An arginine on one strand of the target, an acyl-CoA thioester hydrolase from Nevskiaceae, meets three parts of the starting 68-residue minibinder at once: its N-terminus, first helix and third strand. All structures and binding outcomes here are computed predictions, not measurements.

Target sequence: MTAYGFWTEERVRFADLDLLGHVNNKAFMTYAESGRVAFLQATGLWQRDAQRQNVVARIELDYLRELHYPNALRIGVRVLRIGRSAFTLGLGMFANGSCVATAVTVLVRIDMHTRRAVALDEDEIARLRPYLAAAP

Starting binder: MDEEEEELYVKLYEAYQDDLDEFEELLKENGFTIVEEIEEDGKKTAFIVERILDNKKVVYYIPFPVEA

The two are predicted to dock like this:
Amino acid sequence: MTAYGFWTEERVRFADLDLLGHVNNKAFMTYAESGRVAFLQATGLWQRDAQRQNVVARIELDYLRELHYPNALRIGVRVLRIGRSAFTLGLGMFANGSCVATAVTVLVRIDMHTRRAVALDEDEIARLRPYLAAAP
Amino acid sequence: MDEEEEELYVKLYEAYQDDLDEFEELLKENGFTIVEEIEEDGKKTAFIVERILDNKKVVYYIPFPVEA
């Protein structure tokens, strides 16, 4: 029932369409970014000009259904894993109640002065923990 | 995604910051092949890579951070 503990909304834009009138695969990267940023902002893991930030190290997208204009999207976000210096998010993108795409994203926590990976501190882990998906 | 695989992506990020040869070697050592390099404003900003995992070809997008 509640596979995702965080939800945000997005819209399909006319500019997102390819020559065939379907949403371009590149647009799904933008939708995934919107969901990711909304989640990070809401949890406090992203703040403008913070000394610690997140960088995307890897994204895997699965395109499940075609998406057309106009449409609204609901983007669910969950935490799949909390590691030492990284954490992994799982996103589901839903149109009209159907999952049209998923994204699995690895984020590395970094210190902005050194640009080096840093361990998540206890406060950061605590902010992510409520959104952990159940272990398989 | 397990701890070992997640730590690989941390290592790839660190290598990219310091030594592109190490970055490429880590990719190769872990079975990745670079399929495409994506450029913005004349600079590489991402890689599309593939590898064989459990007898399947899997393709990943590895964006390089641009936090300035």
């Amino acid at each position: 029932m509640t596979a995702y503990g965080f939800w945000t909304e997005e819209r399909v834009r006319f500019a997102d369409l390819d020559l065939l009138g379907h949403v371009n695969n590149k647009a799904f990267m933008t939708y995934a970014e919107s969901g990711r940023v909304a989640f990070l902002q809401a949890t406090g893991l992203w703040q403008r000009d913070a000394q610690r930030q997140n960088v995307v190290a890897r994204i895997e997208l699965d395109y499940l259904r075609e998406l057309h204009y106009p449409n609204a999207l609901r983007i669910g976000v969950r935490v799949l894993r909390i590691g030492r210096s990284a954490f992994t998010l799982g996103l589901g993108m839903f149109a009209n109640g159907s999952c049209v795409a998923t994204a699995v994203t690895v984020l590395v926590r970094i210190d902005m002065h050194t640009r080096r990976a840093v361990a998540l501190d206890e406060d950061e882990i605590a902010r992510l923990r409520p959104y952990l998906a159940a272990a398989p | 995604m397990d701890e070992e695989e997640e730590e690989l992506y941390v290592k790839l990020y660190e290598a990219y910051q310091d030594d592109l040869d190490e970055f490429e070697e880590l990719l190769k050592e872990n079975g990745f092949t670079i399929v495409e390099e994506i450029e913005e404003d004349g600079k590489k900003t991402a890689f599309i890579v593939e590898r064989i995992l459990d007898n399947k070809k899997v393709v990943y997008y590895i964006p390089f951070p641009v936090e300035a």

That arginine is target Arg58. Each step mutates the reference, meaning the best binder so far, beginning with the starting design.

## Step 1: Y9D, D18E

In the binder's first helix, Tyr9 rests against target Arg58 and Val106, and Asp18 forms a salt bridge with target Arg116. With Y9D and D18E, the binder is predicted to bind far worse, and both are dropped. No reliable pose emerges. Replacing a packed ring with a small charged group is the likelier cause, though neither mutation is tested alone.

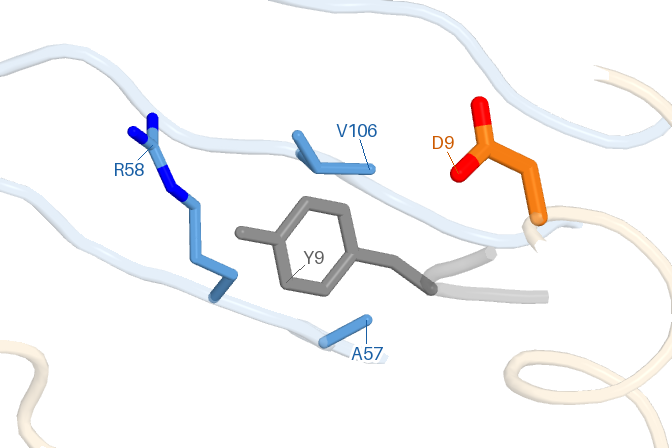
Y9D overlaid on the earlier pose, with the old side chain gray, the new one orange, and target Ala57, Arg58 and Val106 blue. The close-ups each come from a single predicted structure, whose polar contacts are dashed; the discussion ignores those that don't recur across predictions.

## Step 2: E3L, E6K, Y61R

Binder Glu3 and Glu6 both pair with target Arg81, while Tyr61, on the binder's third strand, touches target Met29 and Ile59. Carrying E3L, E6K and Y61R, the modelled complex appears far less stable than the reference, which stays. The variant cannot be placed confidently. Removing two acids and adding a lysine beside an arginine plausibly turns attraction into repulsion.

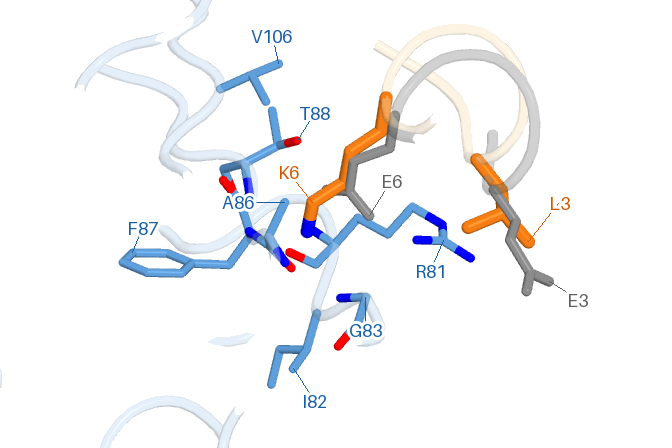
E6K and E3L overlaid on the earlier pose, near target Arg81, Gly83 and Thr88.

## Step 3: E6V

Besides its salt bridge, binder Glu6 hydrogen-bonds to target Thr88 and the Gly83 backbone. Against the target, the E6V variant is predicted to perform worse than the reference and is discarded. Its pose is uncertain, but this single mutation suggests that the carboxylate matters, since a valine side chain can make none of those bonds.

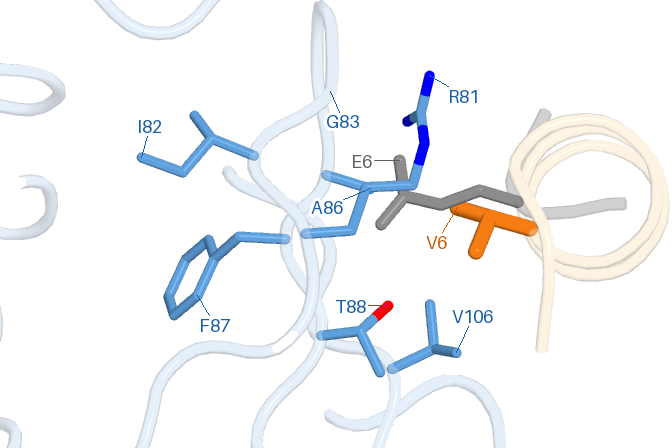
E6V overlaid on the earlier pose, near target Arg81, Gly83 and Thr88.

## Step 4: V10L, V66W

Binder Val10 sits against target Ser85, and Val66, in the binder's tail, grazes target Arg115. As for V10L and V66W, predicted binding ends up weaker, so neither is kept. There is no dependable pose to explain this, although either larger side chain might crowd the interface.

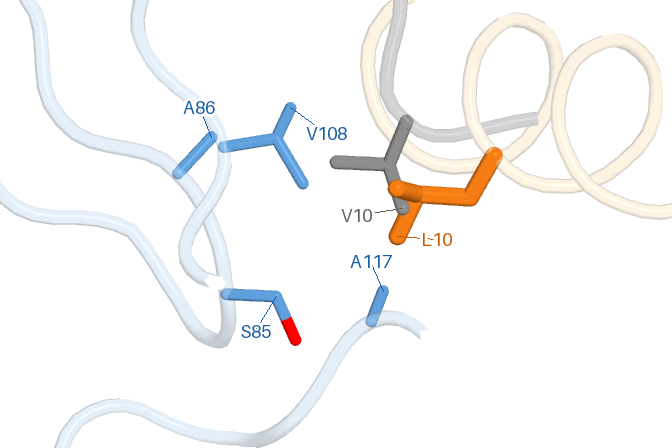
V10L beside target Ser85, Ala86, Val108 and Ala117.

## Step 5: V58K, P63L

On the binder's third strand, Val58 scarcely reaches target Glu60, and Pro63 lies against target Val56. With V58K and P63L, the computed complex appears more stable, and this variant becomes the reference. Binder Lys58 forms a salt bridge with target Glu60, and Leu63 covers target Val56 and Ile59, though binder Tyr61 stops packing against the latter. Charge pairing and broader hydrophobic contact may both contribute.

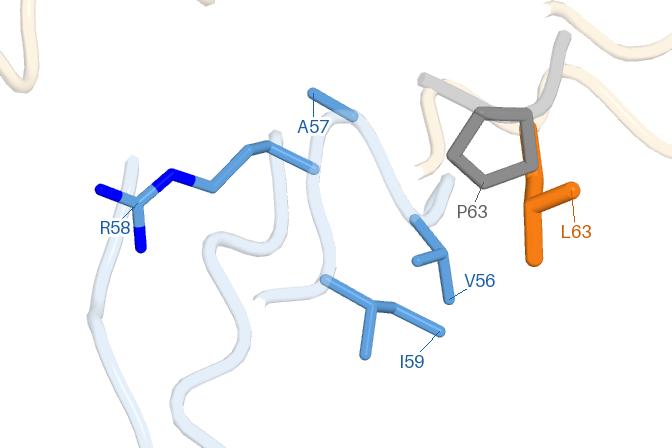
P63L beside target Val56 through Ile59.

## Step 6: Y60I, V66K, E67I

Binder Tyr60 touches target Arg58 and Glu60; in the binder's tail, Val66 has no lasting contact and Glu67 touches target Met112. The Y60I, V66K, E67I variant is predicted to outperform the reference and replaces it. Binder Ile60 retains target Arg58, and Ile67 meets target Gln53. Binder Lys66 gains a salt bridge with target Glu33, plus packing and a backbone hydrogen bond with target Val56. A better anchored tail is a plausible reason, but no mutation is isolated.

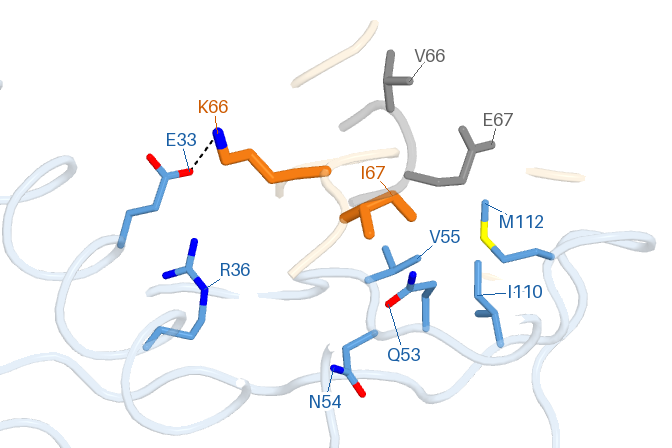
E67I and V66K near target Glu33, Gln53 and Met112.

## Step 7: A68Q

The binder's terminal Ala68 touches target Trp46, and its backbone bonds to target Arg36 and Asn54. With A68Q, the binder is expected to bind about as well as before, and the reference stays. Gln68 hydrogen-bonds to target Glu33 and Arg36 and lies against target Val37 and Val56. Losing the tryptophan contact may offset these gains.

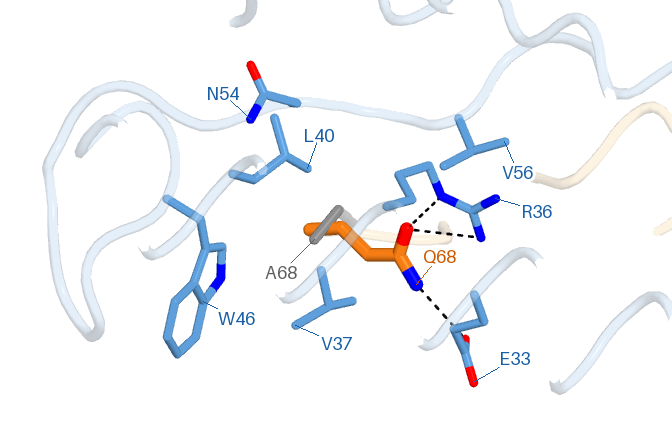
A68Q among target Glu33, Arg36, Val37 and Trp46.

## Step 8: M1W

Binder Met1 nestles against target Thr88 and Val106. Carrying M1W, the modelled complex appears less stable than the reference, and the mutation is dropped. Trp1 additionally reaches target Arg58, Arg81 and Val104, while binder Lys66 loses its packing with target Val56. The broader contact does not explain the decline; the rigid ring may shift how the binder sits.

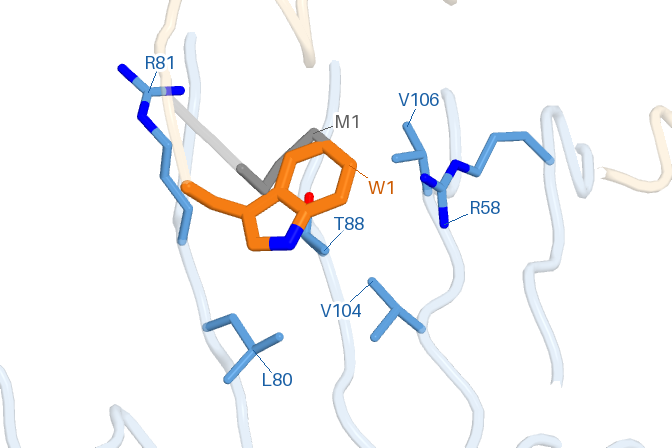
M1W among target Arg58, Arg81, Thr88 and Val106.

## Step 9: I62F, A68I

Binder Ile62 only brushes target Ala57 and Arg58, and Ala68 still touches target Trp46. The I62F, A68I variant performs far worse than the reference in the prediction and is set aside. Phe62 presses on both of those strand residues. Ile68 loses the tryptophan contact and the hydrogen bond to target Arg36, and binder Lys66 stops packing against target Val56. Added bulk at either position may unsettle the tail.

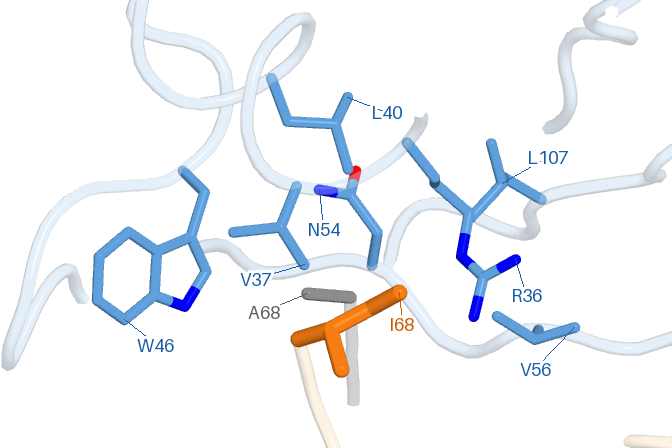
A68I near target Arg36, Trp46, Asn54 and Val56.

## Step 10: Y9V, I60W, K66L

Binder Tyr9 now hydrogen-bonds to target Arg58, which binder Ile60 also touches, and Lys66 pairs with target Glu33. With Y9V, I60W and K66L, predicted binding ends up far weaker, and the reference holds. Trp60 still touches the arginine, but Val9 loses the hydrogen bond, and Leu66 keeps its backbone bond without the salt bridge. Those polar losses probably contribute.

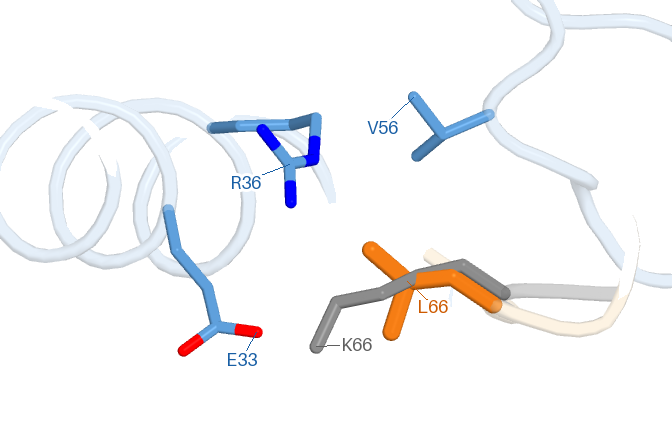
K66L beside target Glu33, Arg36 and Val56.

## Step 11: M1Q, E14I

Binder Met1 lies on target Thr88 and Val106, while Glu14 pairs with target Arg116 and bonds to the target's Ala117 backbone. Carrying M1Q and E14I, the computed complex appears far less stable, so both are discarded. No trustworthy pose results. The pair may loosen two separate anchors, one largely nonpolar and one charged.

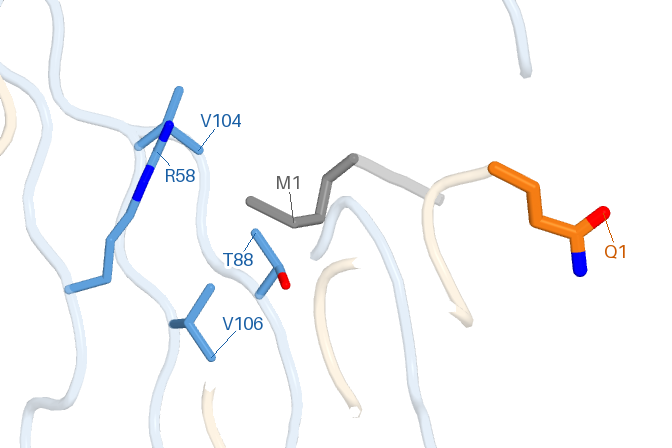
M1Q overlaid on the earlier pose, near target Arg58, Thr88 and Val106.

## Step 12: D2S, I62L, A68Q

Binder Asp2 grazes target Arg81, Ile62 grazes target Ala57 and Arg58, and Ala68 touches target Trp46. The D2S, I62L, A68Q variant is predicted to perform better and becomes the reference. Ser2 remains peripheral, Leu62 settles against target Arg58, and Gln68 repeats its step 7 contacts. Since A68Q alone is neutral, the gain seems to need at least one of the other mutations, and the contacts point to I62L.

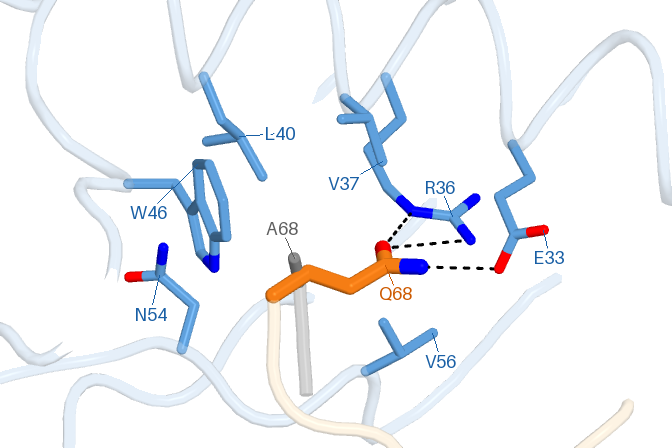
A68Q near target Glu33, Arg36, Asn54 and Val56.

## Step 13: E6L, A46G, Y61E

Binder Glu6 bonds to target Arg81, Gly83 and Thr88, Tyr61 touches target Met29, and Ala46, on the binder's second strand, has no persistent target contact. As for E6L, A46G and Y61E, the binder is predicted to bind far worse, and none is kept. Leu6 still packs but loses the polar bonds, while Glu61 keeps the tyrosine's contacts. This fits step 3, although Gly46, still off the interface, could also weaken the binder's fold.

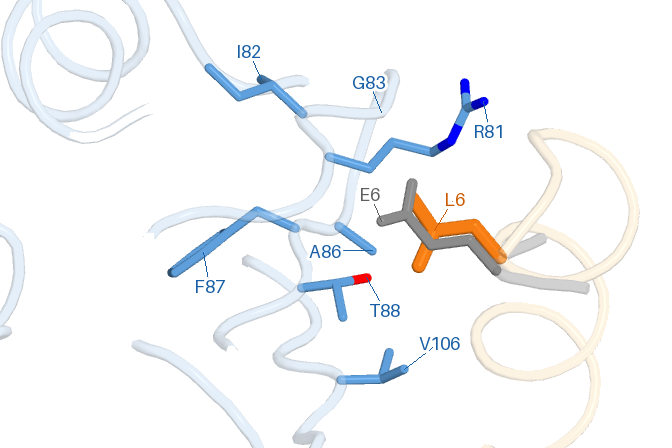
E6L among target Arg81, Ala86, Thr88 and Val106.

## Step 14: P65A

Binder Pro65, in the tail, has no consistent target contact in the reference. Carrying P65A, the modelled complex appears more stable, and the mutation is carried forward. Ala65 has no consistent contact either, but binder Tyr61, Lys66 and Ile67 gain packing with target Ile59, Glu33 and Ile110, respectively. Removing proline's backbone constraint probably lets its neighbors fit more closely.

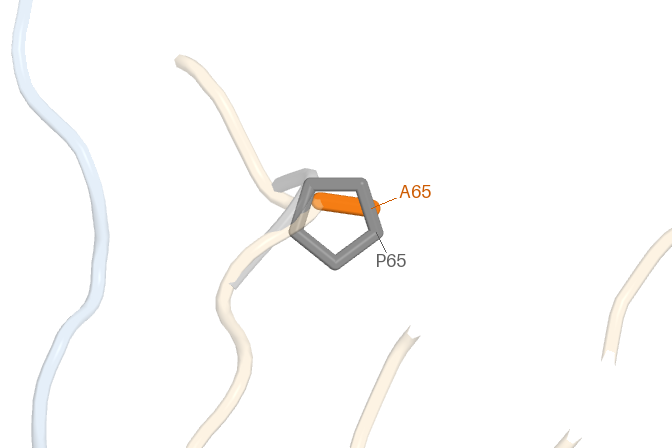
P65A, with no target residue close enough to draw.

## Step 15: E14D, D18W

Binder Glu14 and Asp18 both form salt bridges with target Arg116. The E14D, D18W variant is predicted to perform far worse than the reference and is dropped. The shorter Asp14 keeps its bridge but no longer reaches target Ala117, and Trp18 merely leans on the arginine. Binder Gln17 also loses its bond to the target's Arg115 backbone. Both reach and charge may matter along this loop.

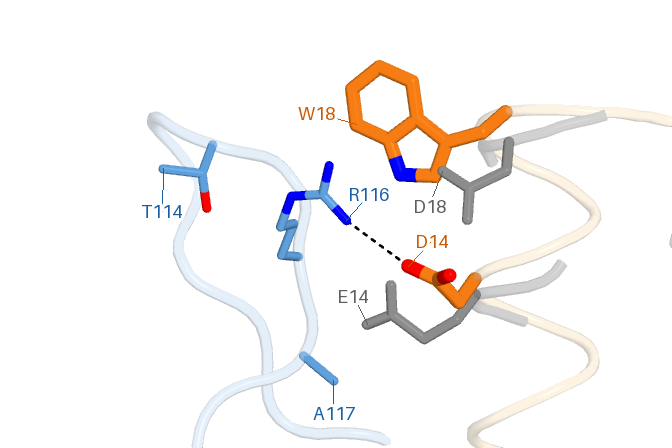
E14D and D18W beside target Thr114, Arg116 and Ala117.

## Step 16: E6G, E7F, Q68E

Binder Glu6 holds its network around target Arg81, Glu7 skims target Arg84 and Ser85, and Gln68 bonds to target Glu33 and Arg36. With E6G, E7F and Q68E, predicted binding ends up far weaker, and the reference stands. The variant has no reliable pose. Glycine removes the position 6 side chain and may weaken the helix, while Glu68 could repel target Glu33.

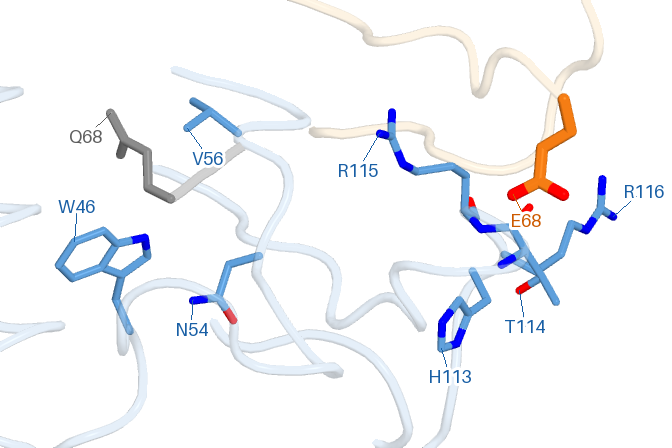
Q68E overlaid on the earlier pose, near target Trp46, Asn54 and Val56.

## The final design and what the target wants

The best design is the step 14 variant, predicted to bind far better than the start, with a confidently modelled interface. It carries D2S, V58K, Y60I, I62L, P63L, P65A, V66K, E67I and A68Q.

Final binder: MSEEEEELYVKLYEAYQDDLDEFEELLKENGFTIVEEIEEDGKKTAFIVERILDNKKKVIYLLFAKIQ

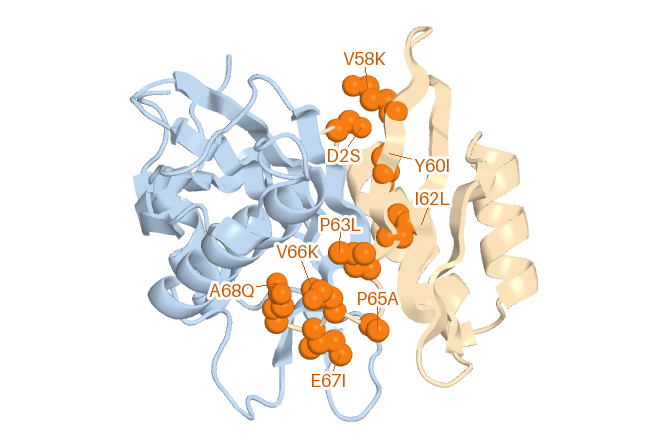
The final complex, with the target pale blue, the binder pale orange, and side chains that differ from the start as orange spheres.

Along the binder's helix, the predictions favor acids facing the target's arginines: Glu6 most clearly, at target Arg81, and Glu14 and Asp18 at target Arg116. They also favor keeping the binder's flexible Met1 and aromatic Tyr9 over target Arg58 and Val106.

Along the binder's third strand and tail, they favor aliphatic side chains at 60, 62, 63 and 67, and alanine over proline at 65, with backbone bonds to target Asn54, Val56 and Ile59. Binder lysines at 58 and 66 suit target Glu60 and Glu33, and glutamine fits at 68. Most of these preferences come from grouped mutations, so individual credit is uncertain.

The predictions argue against trading salt bridges for hydrophobic contact and against adding large rings: every variant that introduces tryptophan or phenylalanine fares worse, even where it touches more of the target.